Q: What surface does this nanobody cover on its target, a coil-containing protein from an unclassified Caudoviricetes virus?

A: A mostly helical face that mixes acidic, polar and hydrophobic side chains. The structures and binding effects discussed here are all computed, not measured.

Q: These are the sequences, each numbered sequentially, with no antibody numbering scheme.

Target: MATLFIHAVIETQTKLEALHGLVTAFKMPKELGAAIGEASTRCKQLEDSIRRDSRLEAQLNIDEFKSYAQEALIITVNLGEPTIGNLLDRIFNEMNNDI

Starting nanobody: EVQLVESGGGLVQAGGSLRLFCAASGFISSKVLIAWLRQAPGKRREWVALIRNPSRIRYADSVKDRFTISRDNAKNTVSLQMNSLKPEDTAIYFCARPDSQFKILWGQGTQVTVSS

Predicted starting complex, target first:
Amino acid sequence: MATLFIHAVIETQTKLEALHGLVTAFKMPKELGAAIGEASTRCKQLEDSIRRDSRLEAQLNIDEFKSYAQEALIITVNLGEPTIGNLLDRIFNEMNNDI
Amino acid sequence: EVQLVESGGGLVQAGGSLRLFCAASGFISSKVLIAWLRQAPGKRREWVALIRNPSRIRYADSVKDRFTISRDNAKNTVSLQMNSLKPEDTAIYFCARPDSQFKILWGQGTQVTVSS
Repeated sequence: MATLFIHAVIETQTKLEALHGLVTAFKMPKELGAAIGEASTRCKQLEDSIRRDSRLEAQLNIDEFKSYAQEALIITVNLGEPTIGNLLDRIFNEMNNDI
Repeated sequence: EVQLVESGGGLVQAGGSLRLFCAASGFISSKVLIAWLRQAPGKRREWVALIRNPSRIRYADSVKDRFTISRDNAKNTVSLQMNSLKPEDTAIYFCARPDSQFKILWGQGTQVTVSS
């Protein structure tokens, strides 16, 4: 049943929106904020795709989510802010285990 | 299994240009993200540029308008054209690929030295 999967997607989107706010407030690189924001957007689109039972759209949104997650993780390599990098890594890997 | 090998590093004068190459040993889908990062002596490794297909390209502010990343899928290579080089661009340059488990596969690095 897709209900438990949708809850994981919503939880991930919620965490990413909160982190996007923190990244913006801490004046981190705009590219990091953009990547987190895009990953969050793909979570919203993934939820919608799941509710429509559109497997092709869902897979496309999963692929794009992973791509933006990879961008965010690459960008955080140099920041010297281990808290943000660790949170992103945990959020993305928890989501990746569900998708 | 994929291996990444950088090449094209060397010594160049300030204001000069250099082109780095990142070759991959296995098939890489056009959806796979490849990035360049660099590490100057005594500093943390920092992101420089990244590319995904079809045209998702991002640059760090410090290199924007001077560096150009490009991909040749037929040759399984990614290159970094570096123009208007400055002494602060001196570093070991690494190409990198995050995998589906968000682990980063690194190349061995190639040294770029910009003299004043």

Every mutation is in the nanobody and is compared with the working design, the best so far. In CDR3, Phe102 rests against the target's Lys66, Ala69, Gln70, Leu73, Phe92, Asn93 and Asn96. Is Phe102→Leu predicted to be enhancing, neutral or detrimental?

A: Detrimental. Leucine keeps only the target's Gln70, Leu73 and Phe92. It is still hydrophobic, but probably too small to span the patch the ring covers.

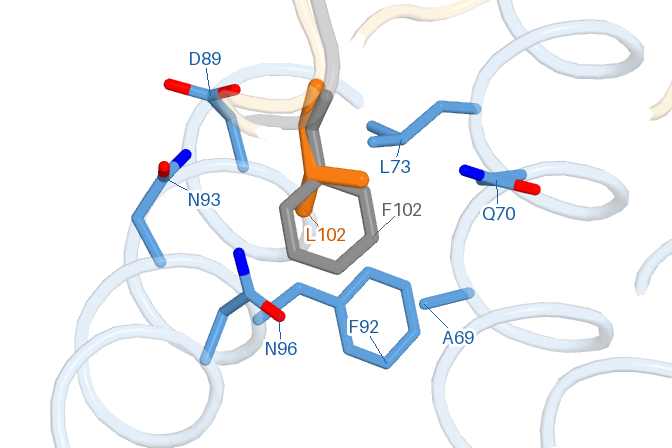
Phe102→Leu near the target's Gln70, Leu73 and Phe92, with the old side chain gray, the new one orange and target residues blue. Dashes in these pictures mark polar contacts in a single prediction; a bond that most other predictions lack is treated as absent in the text.

Q: Next door, Gln101 only grazes the target's Asn93 and Asn96. Is Gln101→Ser a predicted upgrade?

A: No, more of a sidegrade, so it is not kept. Serine brushes the same residues, suggesting that glutamine contributes little at this stage.

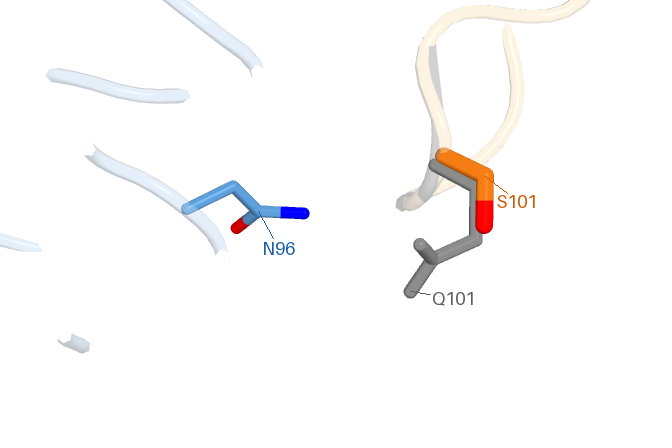
Gln101→Ser beside the target's Asn96.

Q: Pro98, also in CDR3, sits against the target's Gln70 and Ile74. Is Pro98→Gly a gain or a loss in predicted binding?

A: Seemingly a loss. Glycine hardly reaches Gln70 and leaves Ile74. The nanobody's Trp47 picks up the target's Asn78, but its Leu33 loses Gln70, and its Arg56 loses bonds to Glu64 and Ser67. Removing nonpolar bulk probably loosens the fit.

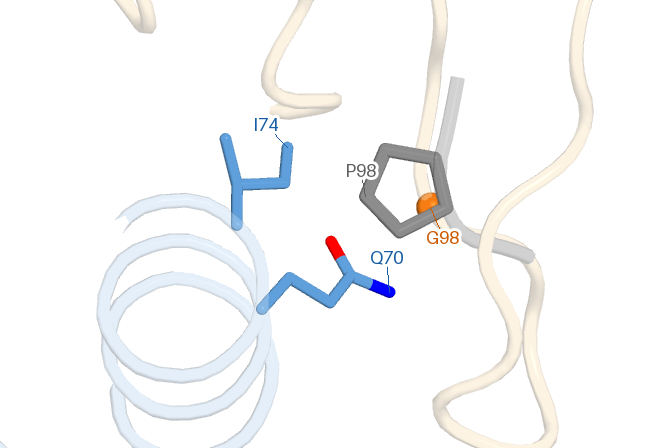
Pro98→Gly with the target's Gln70 and Ile74.

Q: Leu33 in CDR1 touches the target's Gln70 and Glu71. Does Leu33→Arg, together with Pro98→Gly and Gln101→Asn at the sites just described, bring stronger predicted binding?

A: No, it weakens sharply, and no reliable complex emerges. The glycine is already unfavorable alone, but the other mutations' shares cannot be separated.

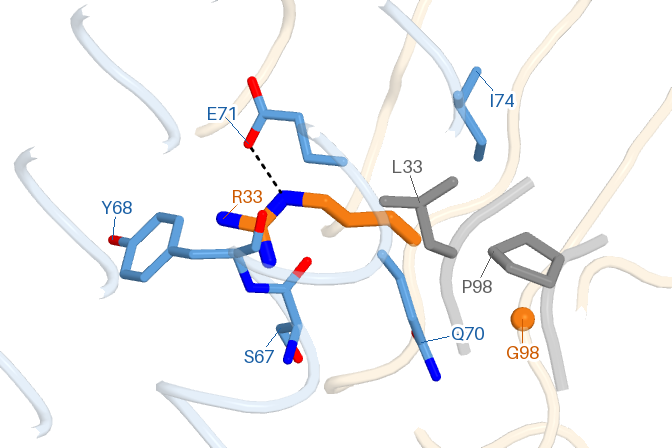
Leu33→Arg and Pro98→Gly near the target's Gln70, Glu71 and Ile74.

Q: Back to Phe102, spread between the target's Leu73, Phe92 and their neighbors. How would you classify the modelled effect of Phe102→Thr?

A: Strongly detrimental. Threonine touches only the target's Asp89. The nanobody's Asp99 and Ser100 lose backbone hydrogen bonds to Gln70 and Asn96, though its Arg45 gains one to Asn78. As with leucine, a smaller side chain seems unable to anchor the loop.

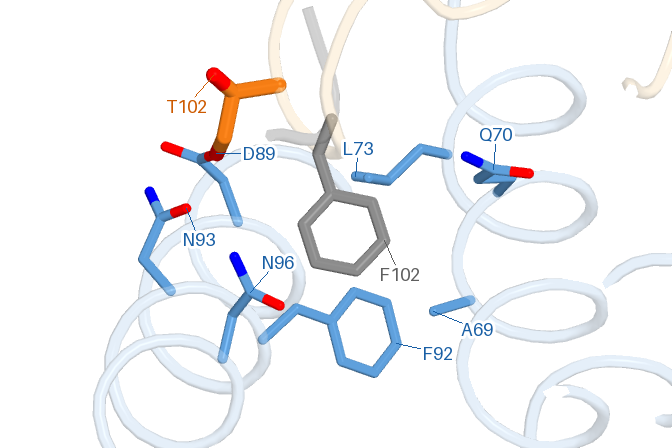
Phe102→Thr among the target's Leu73, Asp89, Phe92 and Asn96.

Q: Val32 in CDR1 has no lasting contact with the target. Is Val32→Asp an upgrade in the predictions?

A: Yes, and it becomes the working design. Aspartate makes no steady contact either, but the nanobody's Gln101 gains a hydrogen bond to the target's Asn96, and its Arg58 settles against Glu71. The effect looks indirect, and the contacts do not reveal its cause.

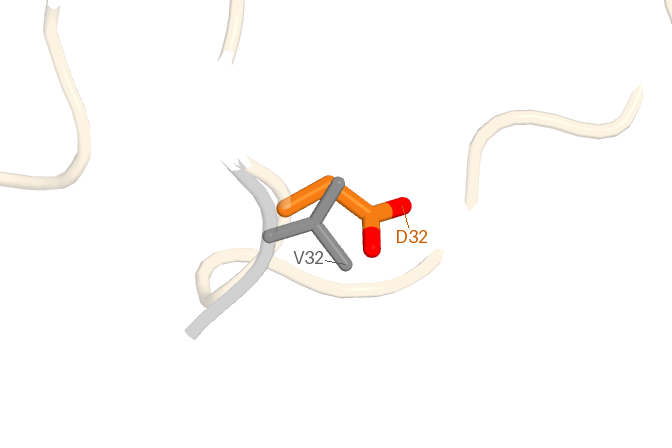
Val32→Asp, with no target residue close enough to be drawn.

Q: Ile104 in CDR3 leans on the target's Ile74. Does Ile104→Lys come out as a predicted gain or loss?

A: Seemingly a heavy loss, with no dependable placement of the nanobody. The loop as it stands may hold the charge awkwardly near a hydrophobic surface, but there are no contacts to confirm that.

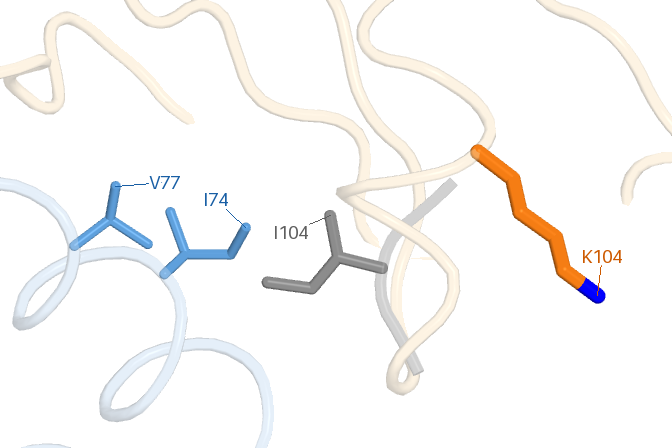
Ile104→Lys laid onto the earlier design's pose, by the target's Ile74 and Val77.

Q: Arg56 in CDR2 forms salt bridges with the target's Glu64 and Glu71, hydrogen-bonds to Ser67 and lies against Tyr68. Is binding expected to strengthen with Arg56→Gly?

A: No, it weakens greatly. Glycine holds none of these. The nanobody's Arg52 takes up Tyr68 and Glu71, apparently without compensating. This acidic patch seems to need a positive charge from position 56.

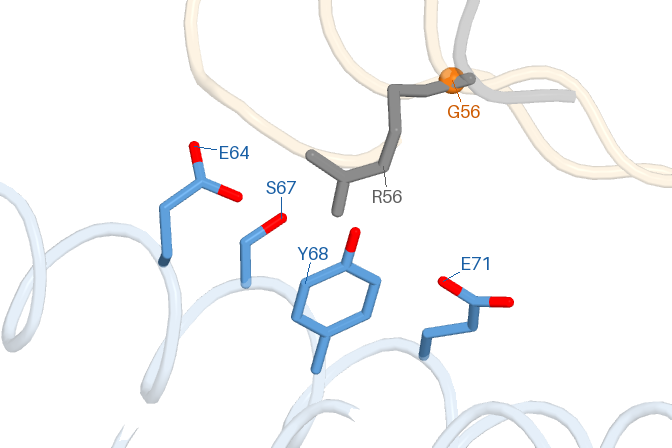
Arg56→Gly with the target's Glu64, Ser67, Tyr68 and Glu71.

Q: Ala35 in CDR1 meets the target's Ile74. Is the computed effect of Ala35→Arg enhancing, neutral or detrimental?

A: Severely detrimental, leaving no credible complex. A long, charged side chain probably cannot fit where a methyl group meets the helix.

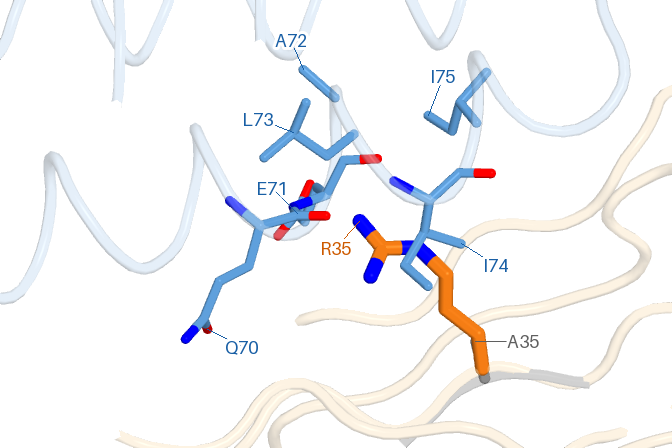
Ala35→Arg laid onto the earlier design's pose, near the target's Glu71, Ile74 and Ile75.

Q: Leu33 lies against the target's Gln70 and Glu71. Is Leu33→Phe a predicted upgrade?

A: No, a major downgrade. The ring keeps only Glu71, while the nanobody's Gln101 loses its bond to the target's Asn96 and its Phe102 leaves Asn93. The extra bulk may disturb how CDR3 sits.

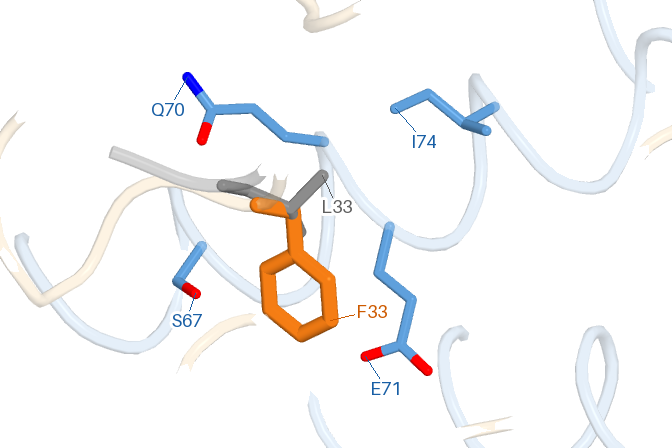
Leu33→Phe near the target's Gln70, Glu71 and Ile74.

Q: Arg58 in CDR2 touches the target's Glu31 and Glu71, forming a salt bridge with the latter. Gain or loss for Arg58→Tyr?

A: Seemingly a large loss in predicted binding. Tyrosine still touches Glu71 but cannot pair with its charge. That likely outweighs a new hydrogen bond from the nanobody's Arg52 to the target's Gln70.

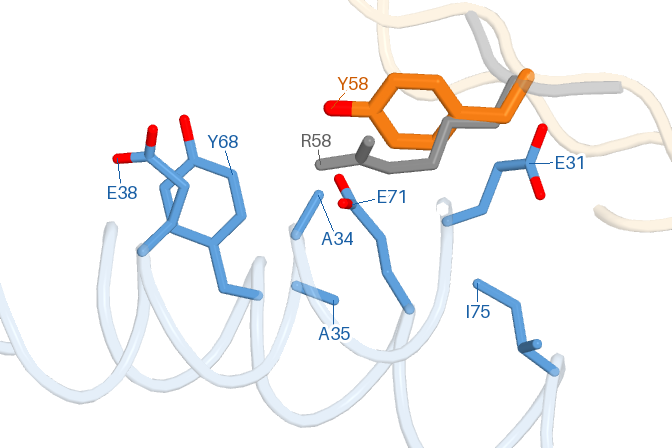
Arg58→Tyr with the target's Glu31, Tyr68 and Glu71.

Q: Return to Pro98, against the target's Gln70 and Ile74. Does Pro98→Ile give stronger modelled binding than the working design?

A: Yes, and it is carried forward. Isoleucine keeps both contacts, adds Leu73 and makes a backbone hydrogen bond to Gln70. The nanobody's Lys31 gains a salt bridge to the target's Asp63 and a backbone bond to Gln70, though its Arg52, Arg58 and Ser100 each give up some contact. A branched hydrophobic side chain plausibly fills the space that glycine leaves empty.

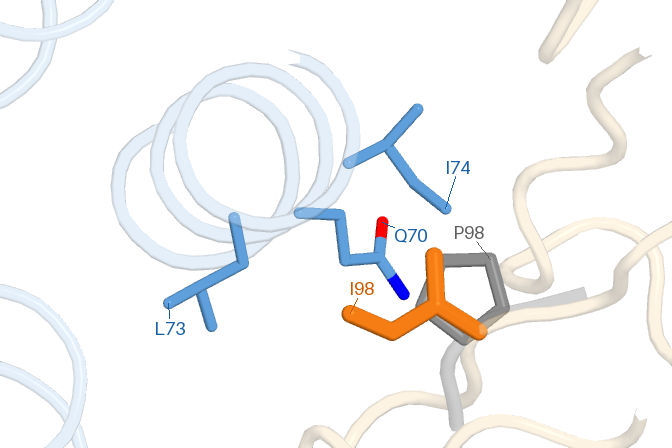
Pro98→Ile against the target's Gln70, Leu73 and Ile74.

Q: Ala35 touches the target's Ile74, Arg52 touches Ser67, and Arg56 bridges Glu64 and Glu71. How would you classify Ala35→Ile, Arg52→Ser and Arg56→His together?

A: Highly detrimental in the predictions, with no trustworthy binding arrangement. Less positive charge and crowding at position 35 are both plausible causes, but neither is isolated.

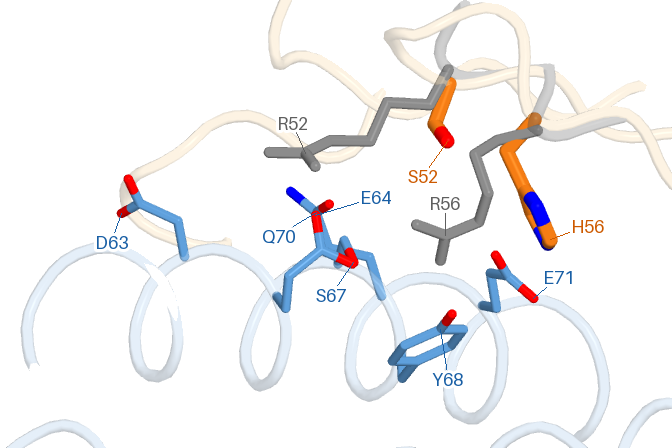
Arg52→Ser and Arg56→His laid onto the earlier design's pose, near the target's Asp63, Glu64, Ser67 and Glu71.

Q: Ser100 now skims the target's Lys66, Gln70 and Asn96, Gln101 hydrogen-bonds to Asn96, and Ile104 just brushes Ile74 and Val77. Is combining Ser100→Met, Gln101→Asn and Ile104→Lys a predicted upgrade?

A: Yes, and all three enter the working design. Methionine lies against the target's Lys66 and adds a backbone hydrogen bond to it, while asparagine keeps the Asn96 bond. Lysine rests on Leu73 and forms a salt bridge with Asp89. The nanobody's Arg52 also pairs with Asp63, and its Arg45 and Trp47 gain contacts with Val77 and Asn78.

No single mutation can take the credit. Ile104→Lys fares badly alone in the earlier design, so the changed loop, which now includes Ile98, may be what lets it reach an acidic partner.

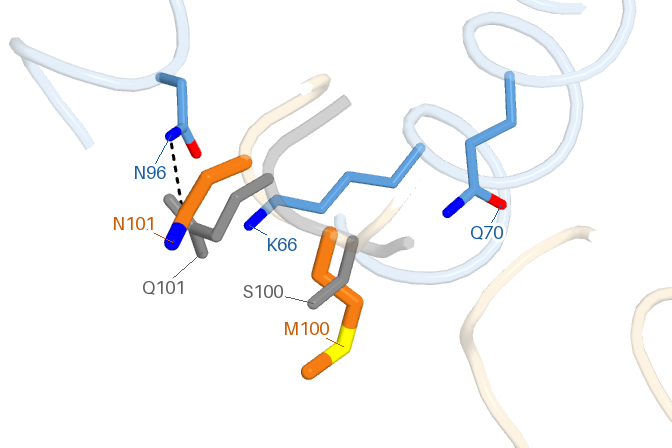
Ser100→Met and Gln101→Asn with the target's Lys66, Gln70 and Asn96.

Q: Arg56 still engages the target's Glu64, Ser67, Tyr68 and Glu71. Is Arg56→Lys a gain or a loss for computed binding?

A: Seemingly neither, a wash, so arginine stays. Lysine retains only the Glu64 salt bridge. Set beside glycine, this suggests that the charge matters more than arginine's extra contacts.

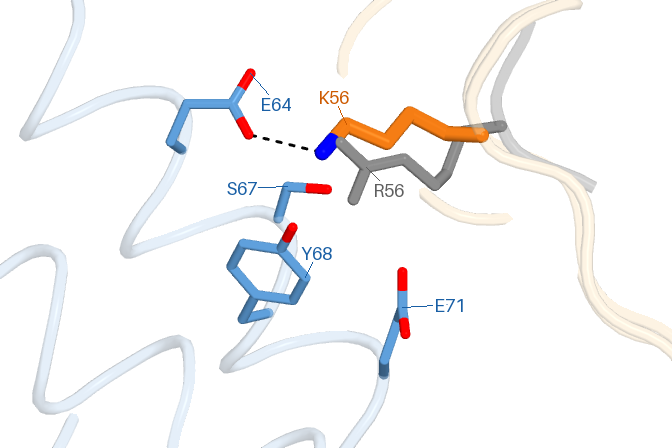
Arg56→Lys with the target's Glu64, Ser67, Tyr68 and Glu71.

Q: Met100 lies along the target's Lys66 and bonds to it through the backbone. Does Met100→Glu strengthen predicted binding?

A: No, it about matches the working design, which keeps methionine. Glutamate preserves the backbone bond but loses the packing and forms no salt bridge with Lys66. The side chain seems secondary here.

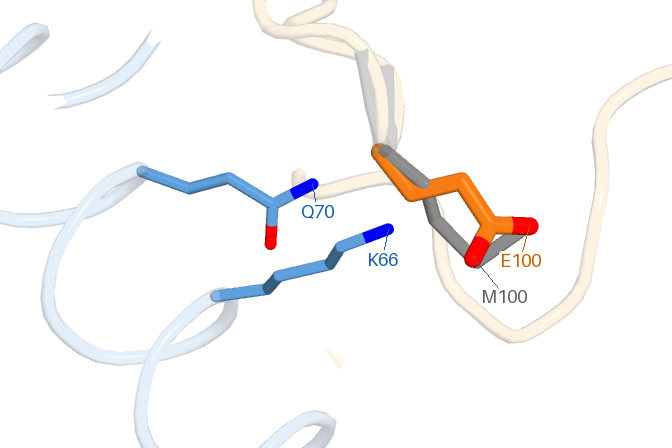
Met100→Glu beside the target's Lys66 and Gln70.

Q: Ile98 contacts the target's Gln70, Leu73 and Ile74. Is Ile98→Val expected to be enhancing, neutral or detrimental?

A: Neutral, and isoleucine remains. Valine loses Leu73 but keeps the rest, including the backbone bond to Gln70, while the nanobody's Asp61 gains a salt bridge to the target's Lys30. A slightly shorter branched side chain appears sufficient.

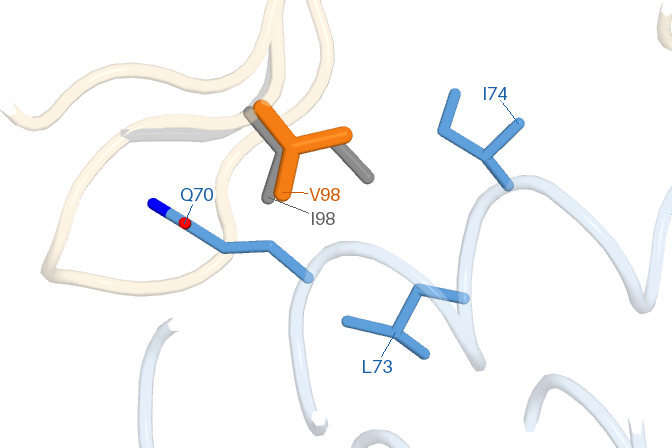
Ile98→Val against the target's Gln70, Leu73 and Ile74.

Q: Leu33 now touches the target's Gln70, Glu71 and Ile74, Arg56 pairs with Glu64 and Glu71, and Arg58 pairs with Glu71. Do Leu33→Arg, Arg56→Pro and Arg58→Thr together make an upgrade?

A: No, a steep predicted downgrade, without a convincing complex. Removing both arginines fits the losses seen when each is replaced by an uncharged residue, though individual shares are unknown.

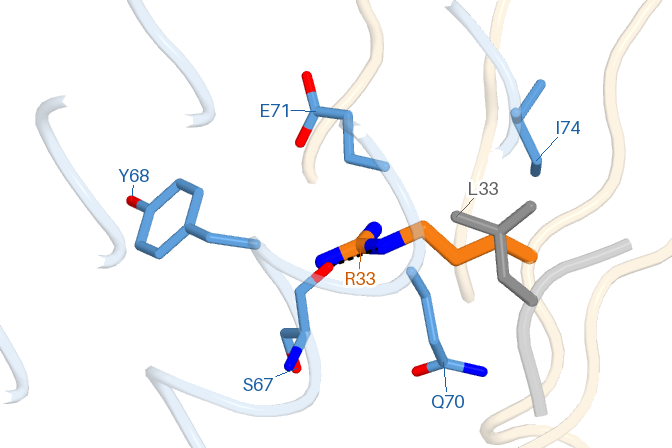
Leu33→Arg near the target's Gln70, Glu71 and Ile74.

Q: Which design is best overall?

A: The one carrying Val32→Asp, Pro98→Ile, Ser100→Met, Gln101→Asn and Ile104→Lys. Its interface is modelled with confidence, and its predicted binding is far better than the starting nanobody's.

Final nanobody: EVQLVESGGGLVQAGGSLRLFCAASGFISSKDLIAWLRQAPGKRREWVALIRNPSRIRYADSVKDRFTISRDNAKNTVSLQMNSLKPEDTAIYFCARIDMNFKKLWGQGTQVTVSS

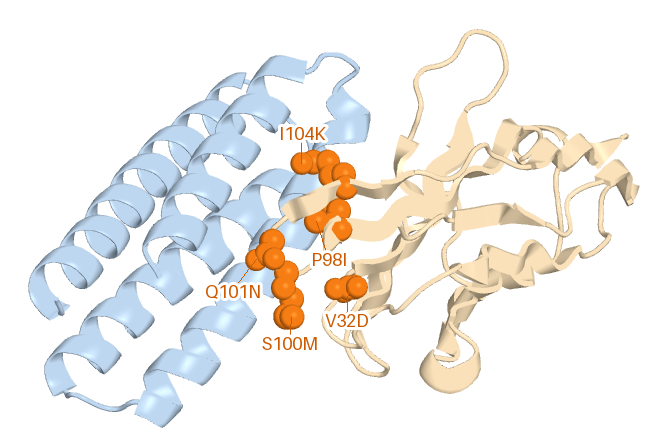
The whole final complex, with the target pale blue, the nanobody pale orange and side chains that differ from the start as orange spheres.

Q: What does this target want from a binder?

A: The predictions favor a large aromatic residue at binder position 102, spanning the target's Leu73 and Phe92, and isoleucine or valine at 98, against Gln70 and Ile74. They favor positive charges facing the target's Glu64 and Glu71: arginine or lysine at 56, and arginine at 58.

Leucine at binder position 33 and alanine at 35 fare better than the bulkier replacements tried, while 100 and 101 tolerate some variety. Aspartate at 32 seems to help indirectly. Lysine at 104, paired with the target's Asp89, is favored only alongside the other CDR3 changes.

The things to avoid are shrinking the binder's Phe102, placing glycine at 98, crowding 33 or 35, and removing the positive charge at 56 or 58.